Substitutions in an antibody Fv against a Rieske 2Fe-2S domain-containing protein

Target, a Rieske 2Fe-2S domain-containing protein from Acidobacteriota: MEIKSQLADTTSSSTQTEALKGNQFHVKDVPAGSSLLVGDAVVFNAAGSFCATQAKCPHKQGPLNEGSFDGSTVTCPWHGSQFNVCSGAVLRGPAVDALKTYSVVVVEGEIGRVEAV

Starting Fv, numbered sequentially along each chain: VH: EVQLQESGPSLVKPSQTLSLTCSVTGDSNDDDEWSWIRKFPGNKLEYMGYISDNGYTNYHPSLKSRISITRDTSKNQHYLQLSSVTTEDTATYYCANDDGEYWGEGTLVTVSA VL: DIVLTQSPATLSVTPGDSVSLSCRASQSVHKILHWYQQKSHESPRLLIKYATESVSGIPSRFSGSGSGTDFTLSINSVETEDFGMYFCQQSKFGQTTFGGGTKLEIK

Backbone model:
Amino acid sequence: MEIKSQLADTTSSSTQTEALKGNQFHVKDVPAGSSLLVGDAVVFNAAGSFCATQAKCPHKQGPLNEGSFDGSTVTCPWHGSQFNVCSGAVLRGPAVDALKTYSVVVVEGEIGRVEAV
Amino acid sequence: EVQLQESGPSLVKPSQTLSLTCSVTGDSNDDDEWSWIRKFPGNKLEYMGYISDNGYTNYHPSLKSRISITRDTSKNQHYLQLSSVTTEDTATYYCANDDGEYWGEGTLVTVSA
Amino acid sequence: DIVLTQSPATLSVTPGDSVSLSCRASQSVHKILHWYQQKSHESPRLLIKYATESVSGIPSRFSGSGSGTDFTLSINSVETEDFGMYFCQQSKFGQTTFGGGTKLEIK
């Protein structure tokens, strides 16, 4: 636990208590190697870089947020299609279409926002 | 209404290749996966594998060296080939869509000398 | 290698009874588990998909519950046409396996 006792910590707390919009997430909720469903997208933390894709597998609409993620590759839980989470590229079928991707903007290190490209 | 029908020989000799055809009629979903399942004596079901509409295949690991699933979309047919059969391959063979909503009637294949 | 263990192996009941059939997975399959009925000389019939989702044309007396490793198929007020074999199936990552089945028979 790293503690910095500052007045800025109080300001950060008040920012964290605000209601999030549907395309936003708390950065702390997506540690490295994890993912989170945000609206119609999944946000992945790929070794410290946030990448976001469509939430449904293009093969048969399997929910990618319920699959597995190894830090670079998401595996759909239904038929096992695999994709690079940052580029959206298909790495293994049965899917043939790449994932749509979105950009992620981080505000003040605390709030992430998924944006259309 | 989608209907599936298995066809092929009911008797196969050991070491030969078992070859079955699944014929699909009716308004099927062209994006479906077509699977093969077999039921052994004693009511044990084994999933064998599937082929997707774009030709991707996925096979049960225990069968991977002996199985081939292929398709002819112009005939609405899918095919199972299982090589080097033994008496332990005696089973009722079913084709189905992978979602499990449509099944063929099944065909008993006996492997015997 | 996900093993599905169904219990009991045989369940003897009188029409009108309500019953529960168990399926236990050797590791979590989340909700990617399905239930089938197979009567003598018939093909399997899908009853429940994704642990709890109803299937068109299946009587409402069939319902499913559970997630992770423990799953239940419930039949409320068994009818004479319900006797036969019941199988669970998991399809996580396309690596499909079946349980060993429960035989539902008349007492």
């Amino acid at each position: 636990m790293e503690i910095k006792s500052q007045l800025a910590d109080t300001t950060s707390s008040s920012t964290q208590t605000e209601a999030l919009k549907g395309n936003q997430f708390h950065v702390k909720d997506v540690p490295a190697g994890s993912s989170l469903l945000v609206g119609d997208a999944v946000v992945f933390n790929a070794a410290g870089s946030f990448c976001a894709t469509q939430a449904k597998c293009p093969h048969k609409q399997g929910p990618l947020n319920e699959g597995s993620f190894d830090g670079s590759t998401v595996t759909c839980p239904w038929h096992g299609s695999q994709f690079n989470v940052c580029s959206g590229a298909v790495l293994r079928g049965p899917a043939v279409d790449a994932l749509k991707t979105y950009s992620v903007v981080v505000v003040e290190g605390e709030i992430g926002r998924v944006e259309a490209v | 209404e989608v209907q599936l029908q298995e066809s092929g020989p009911s008797l196969v000799k050991p070491s030969q290749t078992l070859s079955l055809t699944c014929s699909v009629t009716g308004d099927s979903n062209d994006d479906d996966e077509w699977s093969w399942i077999r039921k052994f004596p004693g009511n044990k079901l084994e999933y064998m594998g599937y082929i997707s509409d774009n030709g991707y295949t996925n096979y049960h690991p225990s069968l991977k060296s002996r199985i081939s699933i292929t398709r002819d979309t112009s005939k609405n047919q899918h095919y199972l080939q299982l090589s080097s059969v033994t008496t332990e391959d005696t089973a009722t063979y079913y084709c189905a869509n992978d979602d499990g909503e449509y099944w063929g009637e099944g065909t008993l294949v006996t492997v015997s000398a | 290698d996900i093993v599905l263990t169904q219990s009991p192996a045989t369940l003897s009941v009188t029409p009108g009874d309500s019953v529960s059939l168990s399926c236990r997975a050797s590791q979590s399959v989340h909700k990617i588990l399905h239930w089938y009925q197979q009567k003598s000389h018939e093909s399997p019939r899908l009853l429940i998909k994704y642990a709890t989702e109803s299937v068109s044309g299946i009587p409402s007396r069939f319902s499913g519950s559970g997630s992770g490793t423990d799953f239940t198929l419930s039949i409320n007020s068994v009818e004479t046409e319900d006797f036969g074999m019941y199988f669970c199936q998991q399809s996580k990552f396309g690596q499909t396996t079946f349980g060993g089945g429960t035989k539902l028979e008349i007492k």

All structures and outcomes below are model predictions, and none has been checked by experiment.

Step 1. Light-chain K92R + G94I ranked far worse than the starting design, the initial reference. In CDR-L3, K92 had only grazed target P77 and W78, while G94 made a backbone hydrogen bond with W78. The variant could not be placed reliably. A branched side chain may not fit where glycine sat, though the arginine could also be responsible.

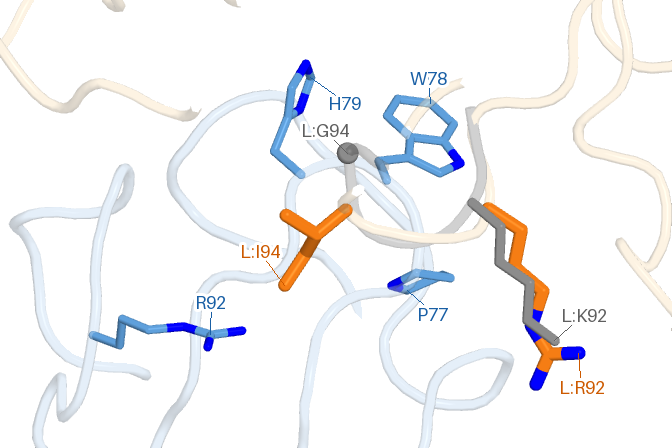
Light-chain K92R + G94I overlaid on the earlier pose near target P77, W78, H79 and R92, with old side chains gray, new ones orange and target residues blue. Only one of the repeated predictions is pictured each time, with dashes for its possible hydrogen bonds; only those that persist from model to model count as bonds in the text.

Step 2. Heavy-chain D31N + light-chain S91G had a strongly negative predicted effect. Heavy-chain D31 had hydrogen-bonded to target K60 through its backbone, and light-chain S91 had brushed target P77 and W78. Neither replacement held a steady contact. Light-chain F93 also lost its backbone bond to target P77, and new heavy-chain bonds to target H79 apparently did not compensate.

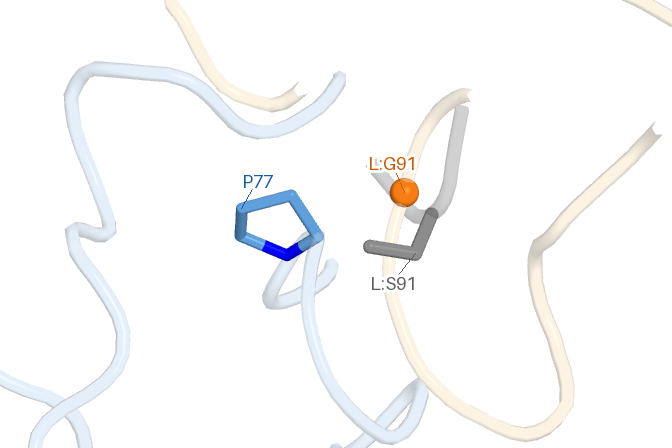
Light-chain S91G near target P77, with the old binder overlaid on the new pose.

Step 3. With heavy-chain Y56W + light-chain K92I, the modelled interaction got stronger, and this became the reference. In CDR-H2, tryptophan gave up tyrosine's hydrogen bond to the target G93 backbone but extended the packing from G93 and P94 to target R92. Light-chain I92 packed against target P77, a nonpolar ring that plausibly suits isoleucine better than lysine. Light-chain H30 also gained a bond to the target E66 backbone.

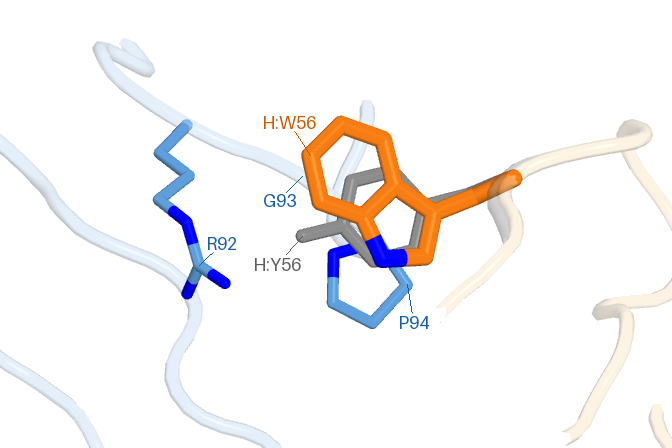
Heavy-chain Y56W beside target R92, G93 and P94.

Step 4. Heavy-chain W56T + light-chain F93T was far inferior by the score, with no dependable pose. Heavy-chain W56 had covered target R92 to P94, and light-chain F93 had lain against target G67, S68 and T75 to P77. Threonine is probably too small to replace either ring.

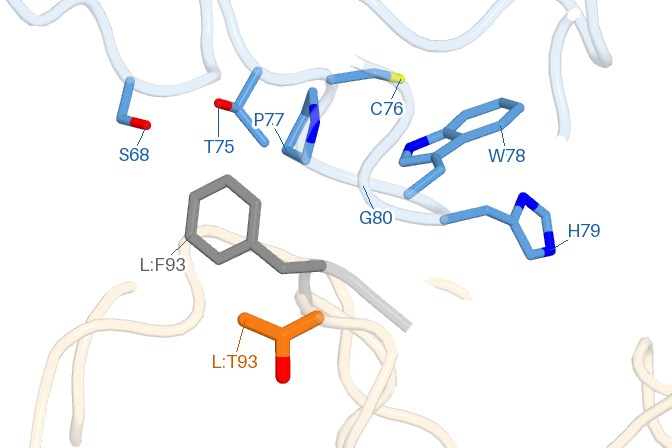
Light-chain F93T overlaid on the earlier pose, near target S68 and T75 to G80.

Step 5. Heavy-chain W56Y + light-chain I92V ranked worse. Tyrosine packed on the same three target residues as tryptophan, but valine, one carbon shorter than isoleucine, only skimmed target P77. The light-chain H30 bond to target E66 also went. Lost packing may explain the decline, which came despite a new salt bridge from heavy-chain D32 to target K60.

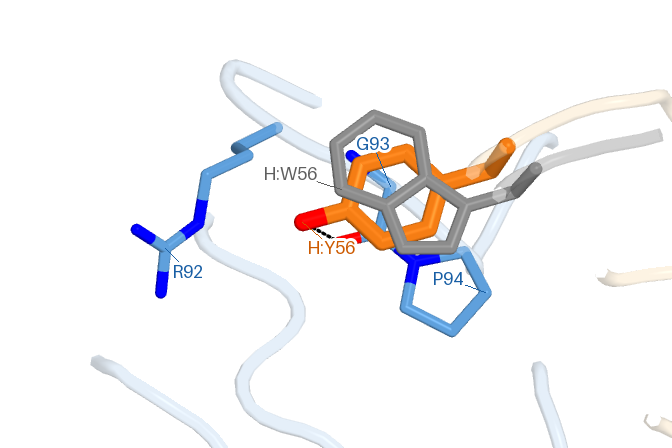
Heavy-chain W56Y beside target R92, G93 and P94.

Step 6. The predicted effect of heavy-chain E33Y + Y50H was negative. Position 33, in CDR-H1, traded its hydrogen bond to target H59 for packing on target H79, and position 50 lost its faint contacts. Heavy-chain D98 in CDR-H3 switched from bonding with target H79 to a salt bridge with K60. Both target histidines thus lost a polar partner, a likely cost.

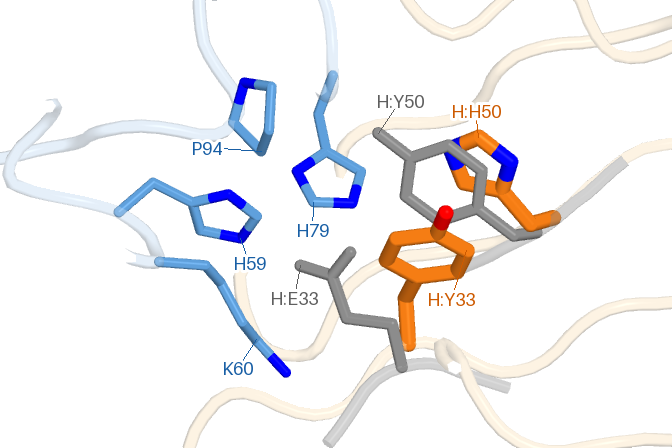
Heavy-chain E33Y + Y50H with target H59, K60, H79 and P94.

Step 7. Light-chain I32A + F93G made the modelled interaction much weaker, leaving its geometry uncertain. I32 in CDR-L1 had packed on target P77 and W78, so the pair presumably stripped away too much of the nonpolar surface around that proline.

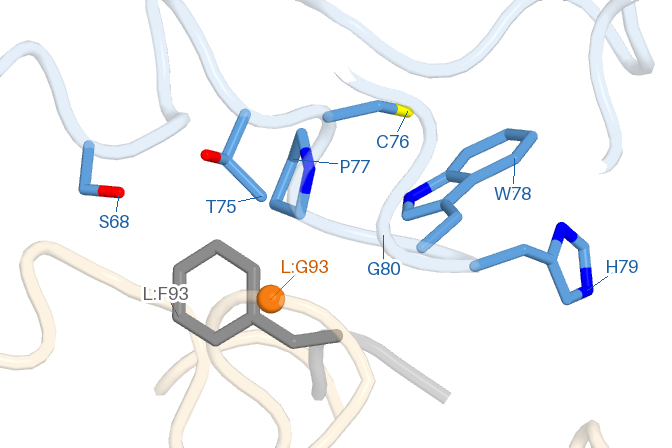
Light-chain F93G near target S68 and T75 to G80.

Step 8. Heavy-chain N54L + light-chain F93T ranked much worse. Heavy-chain L54 exchanged asparagine's bond to the target P94 backbone for packing on target V96, and heavy-chain D98 lost its bond to target H79. Light-chain T93 kept the backbone bond to target P77 but packed on that residue alone, suggesting that the backbone bond cannot stand in for the ring.

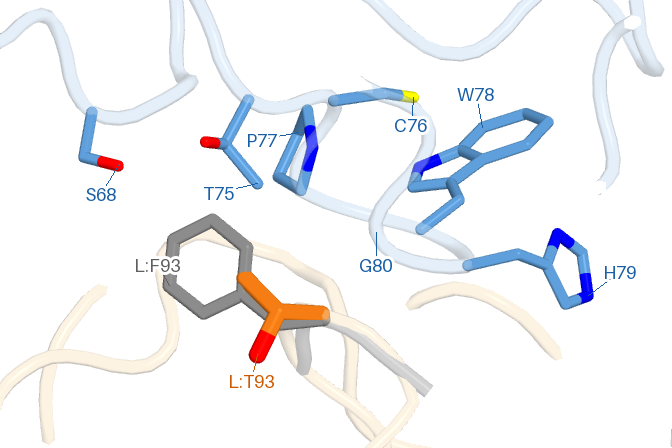
Light-chain F93T near target S68 and T75 to G80.

Step 9. For heavy-chain D31E + light-chain I92S, the predicted effect was strongly negative. The longer heavy-chain E31 lost aspartate's backbone bond and packing with target K60, while the small, polar light-chain S92 no longer packed on target P77. Heavy-chain D32 and E33 both formed salt bridges with target K60, yet the design still fell well behind.

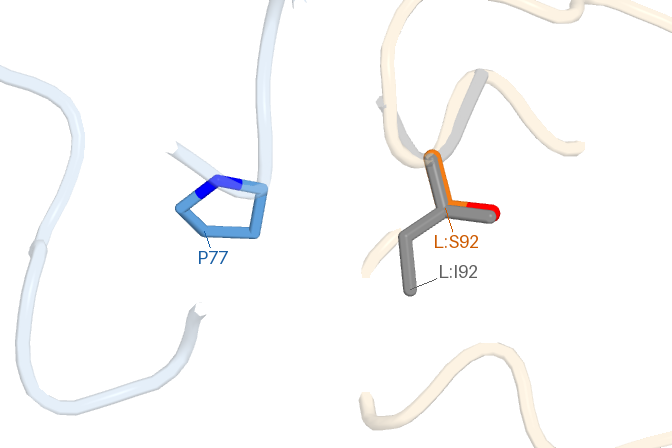
Light-chain I92S beside target P77.

Step 10. Heavy-chain E33T + Y50F left the ranking essentially unchanged and was not kept. Threonine preserved the hydrogen bond to target H59, so that bond did not require a charge. Phenylalanine packed on target H79, which tyrosine had hardly reached, but light-chain I92 lost its packing on target P77. Gains and losses may have cancelled.

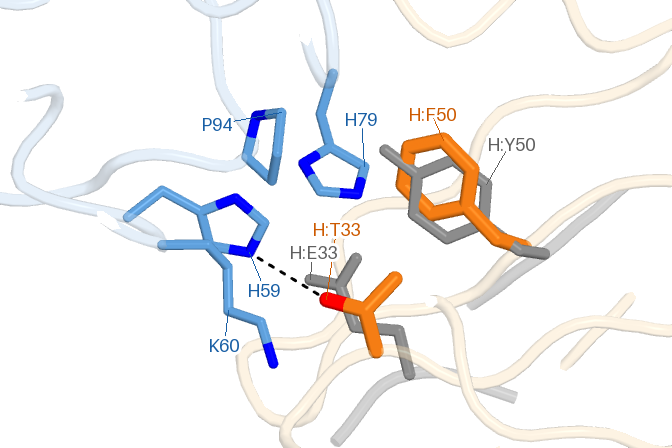
Heavy-chain E33T + Y50F with target H59, K60, H79 and P94.

Step 11. Heavy-chain W56L + light-chain G94T proved far inferior by the score and gave no trustworthy pose. Leucine lacks the flat face that tryptophan laid on target R92 to P94. As in step 1, a branched residue also replaced the glycine bonded to target W78, possibly crowding it. Either change could account for the result.

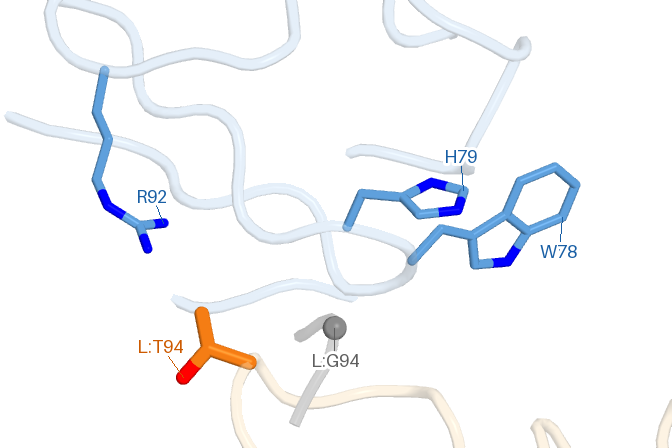
Light-chain G94T overlaid on the earlier pose, near target W78, H79 and R92.

Step 12. Heavy-chain S52N + light-chain S91T weakened the modelled interaction. Both positions stayed marginal, the first near target P94 and the second near P77 and W78. Their neighbours lost contacts, however: heavy-chain N54 with target P94, light-chain H30 with target E66, and light-chain I92 with target P77. The extra bulk may have shifted the loops.

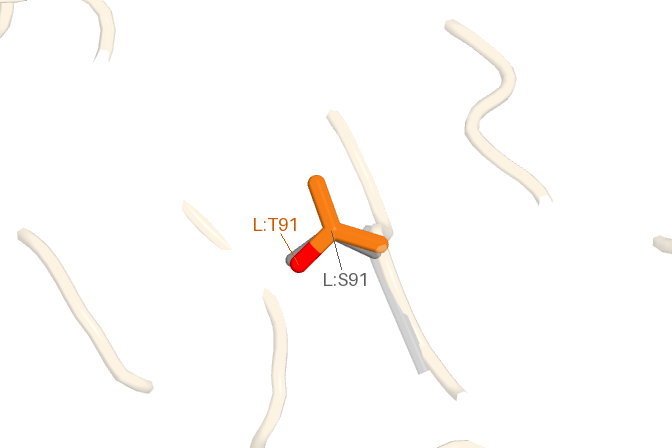
Light-chain S91T, with no target residue close enough to draw.

Step 13. Heavy-chain D31E + light-chain F93L ranked far below the reference. Glutamate again made only glancing contact with target K60. Leucine formed backbone bonds with target P77 and W78, but its packing shrank to P77 alone. Hydrophobicity without the ring's reach seemed insufficient, although the glutamate may share the blame.

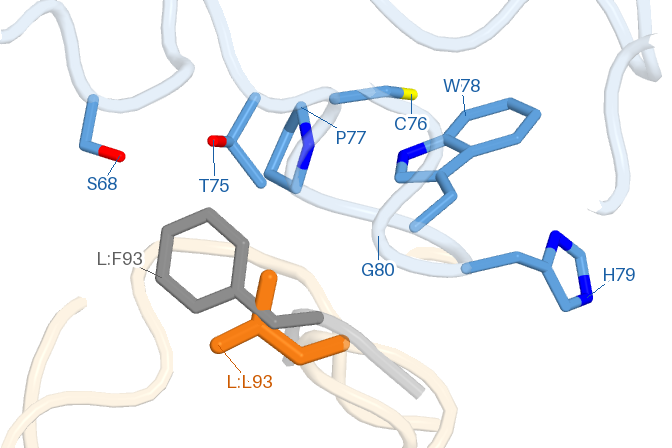
Light-chain F93L near target S68 and T75 to G80.

Step 14. With heavy-chain W56T + light-chain F93V, the modelled interaction got much weaker. As in step 4, no reliable pose emerged once the rings over target R92 to P94 and T75 to P77 were both gone. Using nonpolar valine in place of threonine at light-chain 93 brought no rescue.

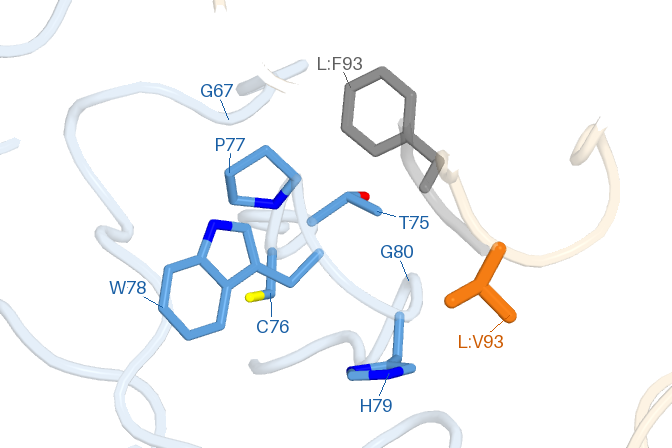
Light-chain F93V overlaid on the earlier pose, near target G67 and T75 to G80.

Step 15. Heavy-chain N58D + light-chain F93Y had a positive predicted effect, and both were carried forward. Tyrosine kept most of phenylalanine's packing and the backbone bond to target P77, and added a hydrogen bond to the target S68 backbone, presumably through its hydroxyl. Heavy-chain 58, previously without a steady contact, now just reached target R92, where a negative charge may help. Heavy-chain D53 also gained a salt bridge with target K60, so the credit cannot be assigned to one change.

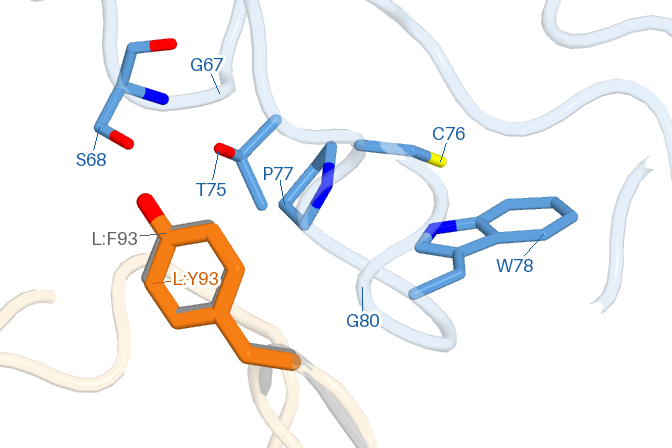
Light-chain F93Y with target G67, S68, T75 to W78 and G80.

Step 16. Heavy-chain N54S + light-chain H30L was superior by the score and became the reference. Heavy-chain S54 gave up the bond to the target P94 backbone, and light-chain L30 replaced histidine's bond to target E66 with packing against it. Heavy-chain E33 gained packing on target H59, as did light-chain Y93 on target G80. A closer fit may have outweighed the two lost bonds.

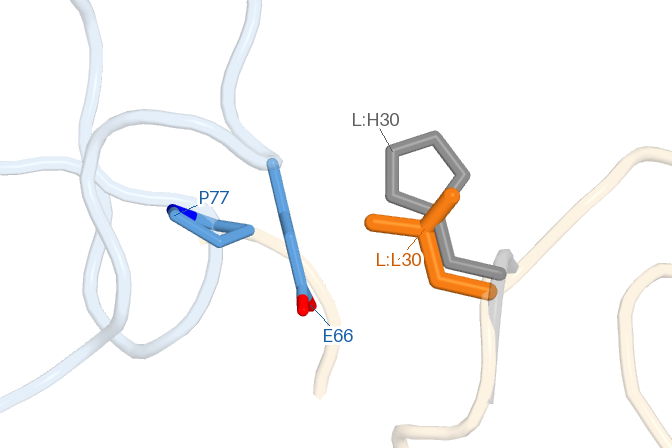
Light-chain H30L beside target E66 and P77.

That last reference was the best design overall, carrying heavy-chain N54S + Y56W + N58D and light-chain H30L + K92I + F93Y. It ranked far better than the start, and its interface was predicted with confidence.

Final Fv: VH: EVQLQESGPSLVKPSQTLSLTCSVTGDSNDDDEWSWIRKFPGNKLEYMGYISDSGWTDYHPSLKSRISITRDTSKNQHYLQLSSVTTEDTATYYCANDDGEYWGEGTLVTVSA VL: DIVLTQSPATLSVTPGDSVSLSCRASQSVLKILHWYQQKSHESPRLLIKYATESVSGIPSRFSGSGSGTDFTLSINSVETEDFGMYFCQQSIYGQTTFGGGTKLEIK

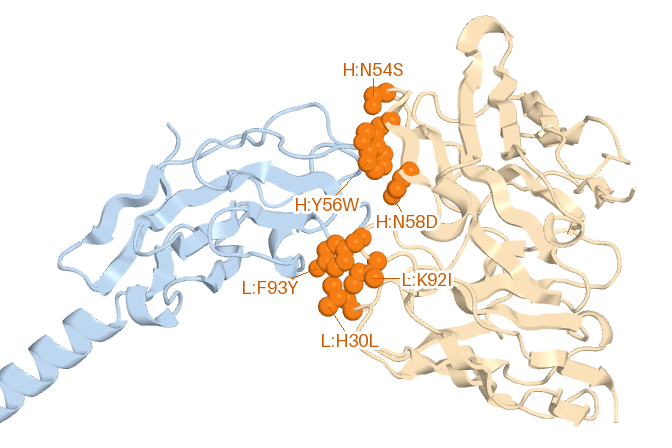
The final complex, with the target pale blue, the binder pale orange and side chains that differ from the start as orange spheres.

For this target, the predictions favor two aromatic anchors: tyrosine at light-chain 93, spanning target T75 to P77 and bonding to S68, and tryptophan at heavy-chain 56, over target R92 to P94. They favor nonpolar packing around target P77 and W78, supplied by light-chain I32, Y50 and I92, with light-chain L30 against target E66 and glycine retained at light-chain 94. On the polar side, the preferred designs kept hydrogen bonds from heavy-chain 33 to target H59 and from heavy-chain D98 to target H79, with heavy-chain D31 and D53 meeting target K60.

The predictions argue against non-aromatic residues at either anchor, branching at light-chain 94, shortening light-chain I92, and replacing heavy-chain D31 or light-chain S91. Extra salt bridges to target K60 did not make up for lost packing. Because substitutions always came in pairs, each single-position preference remains an inference.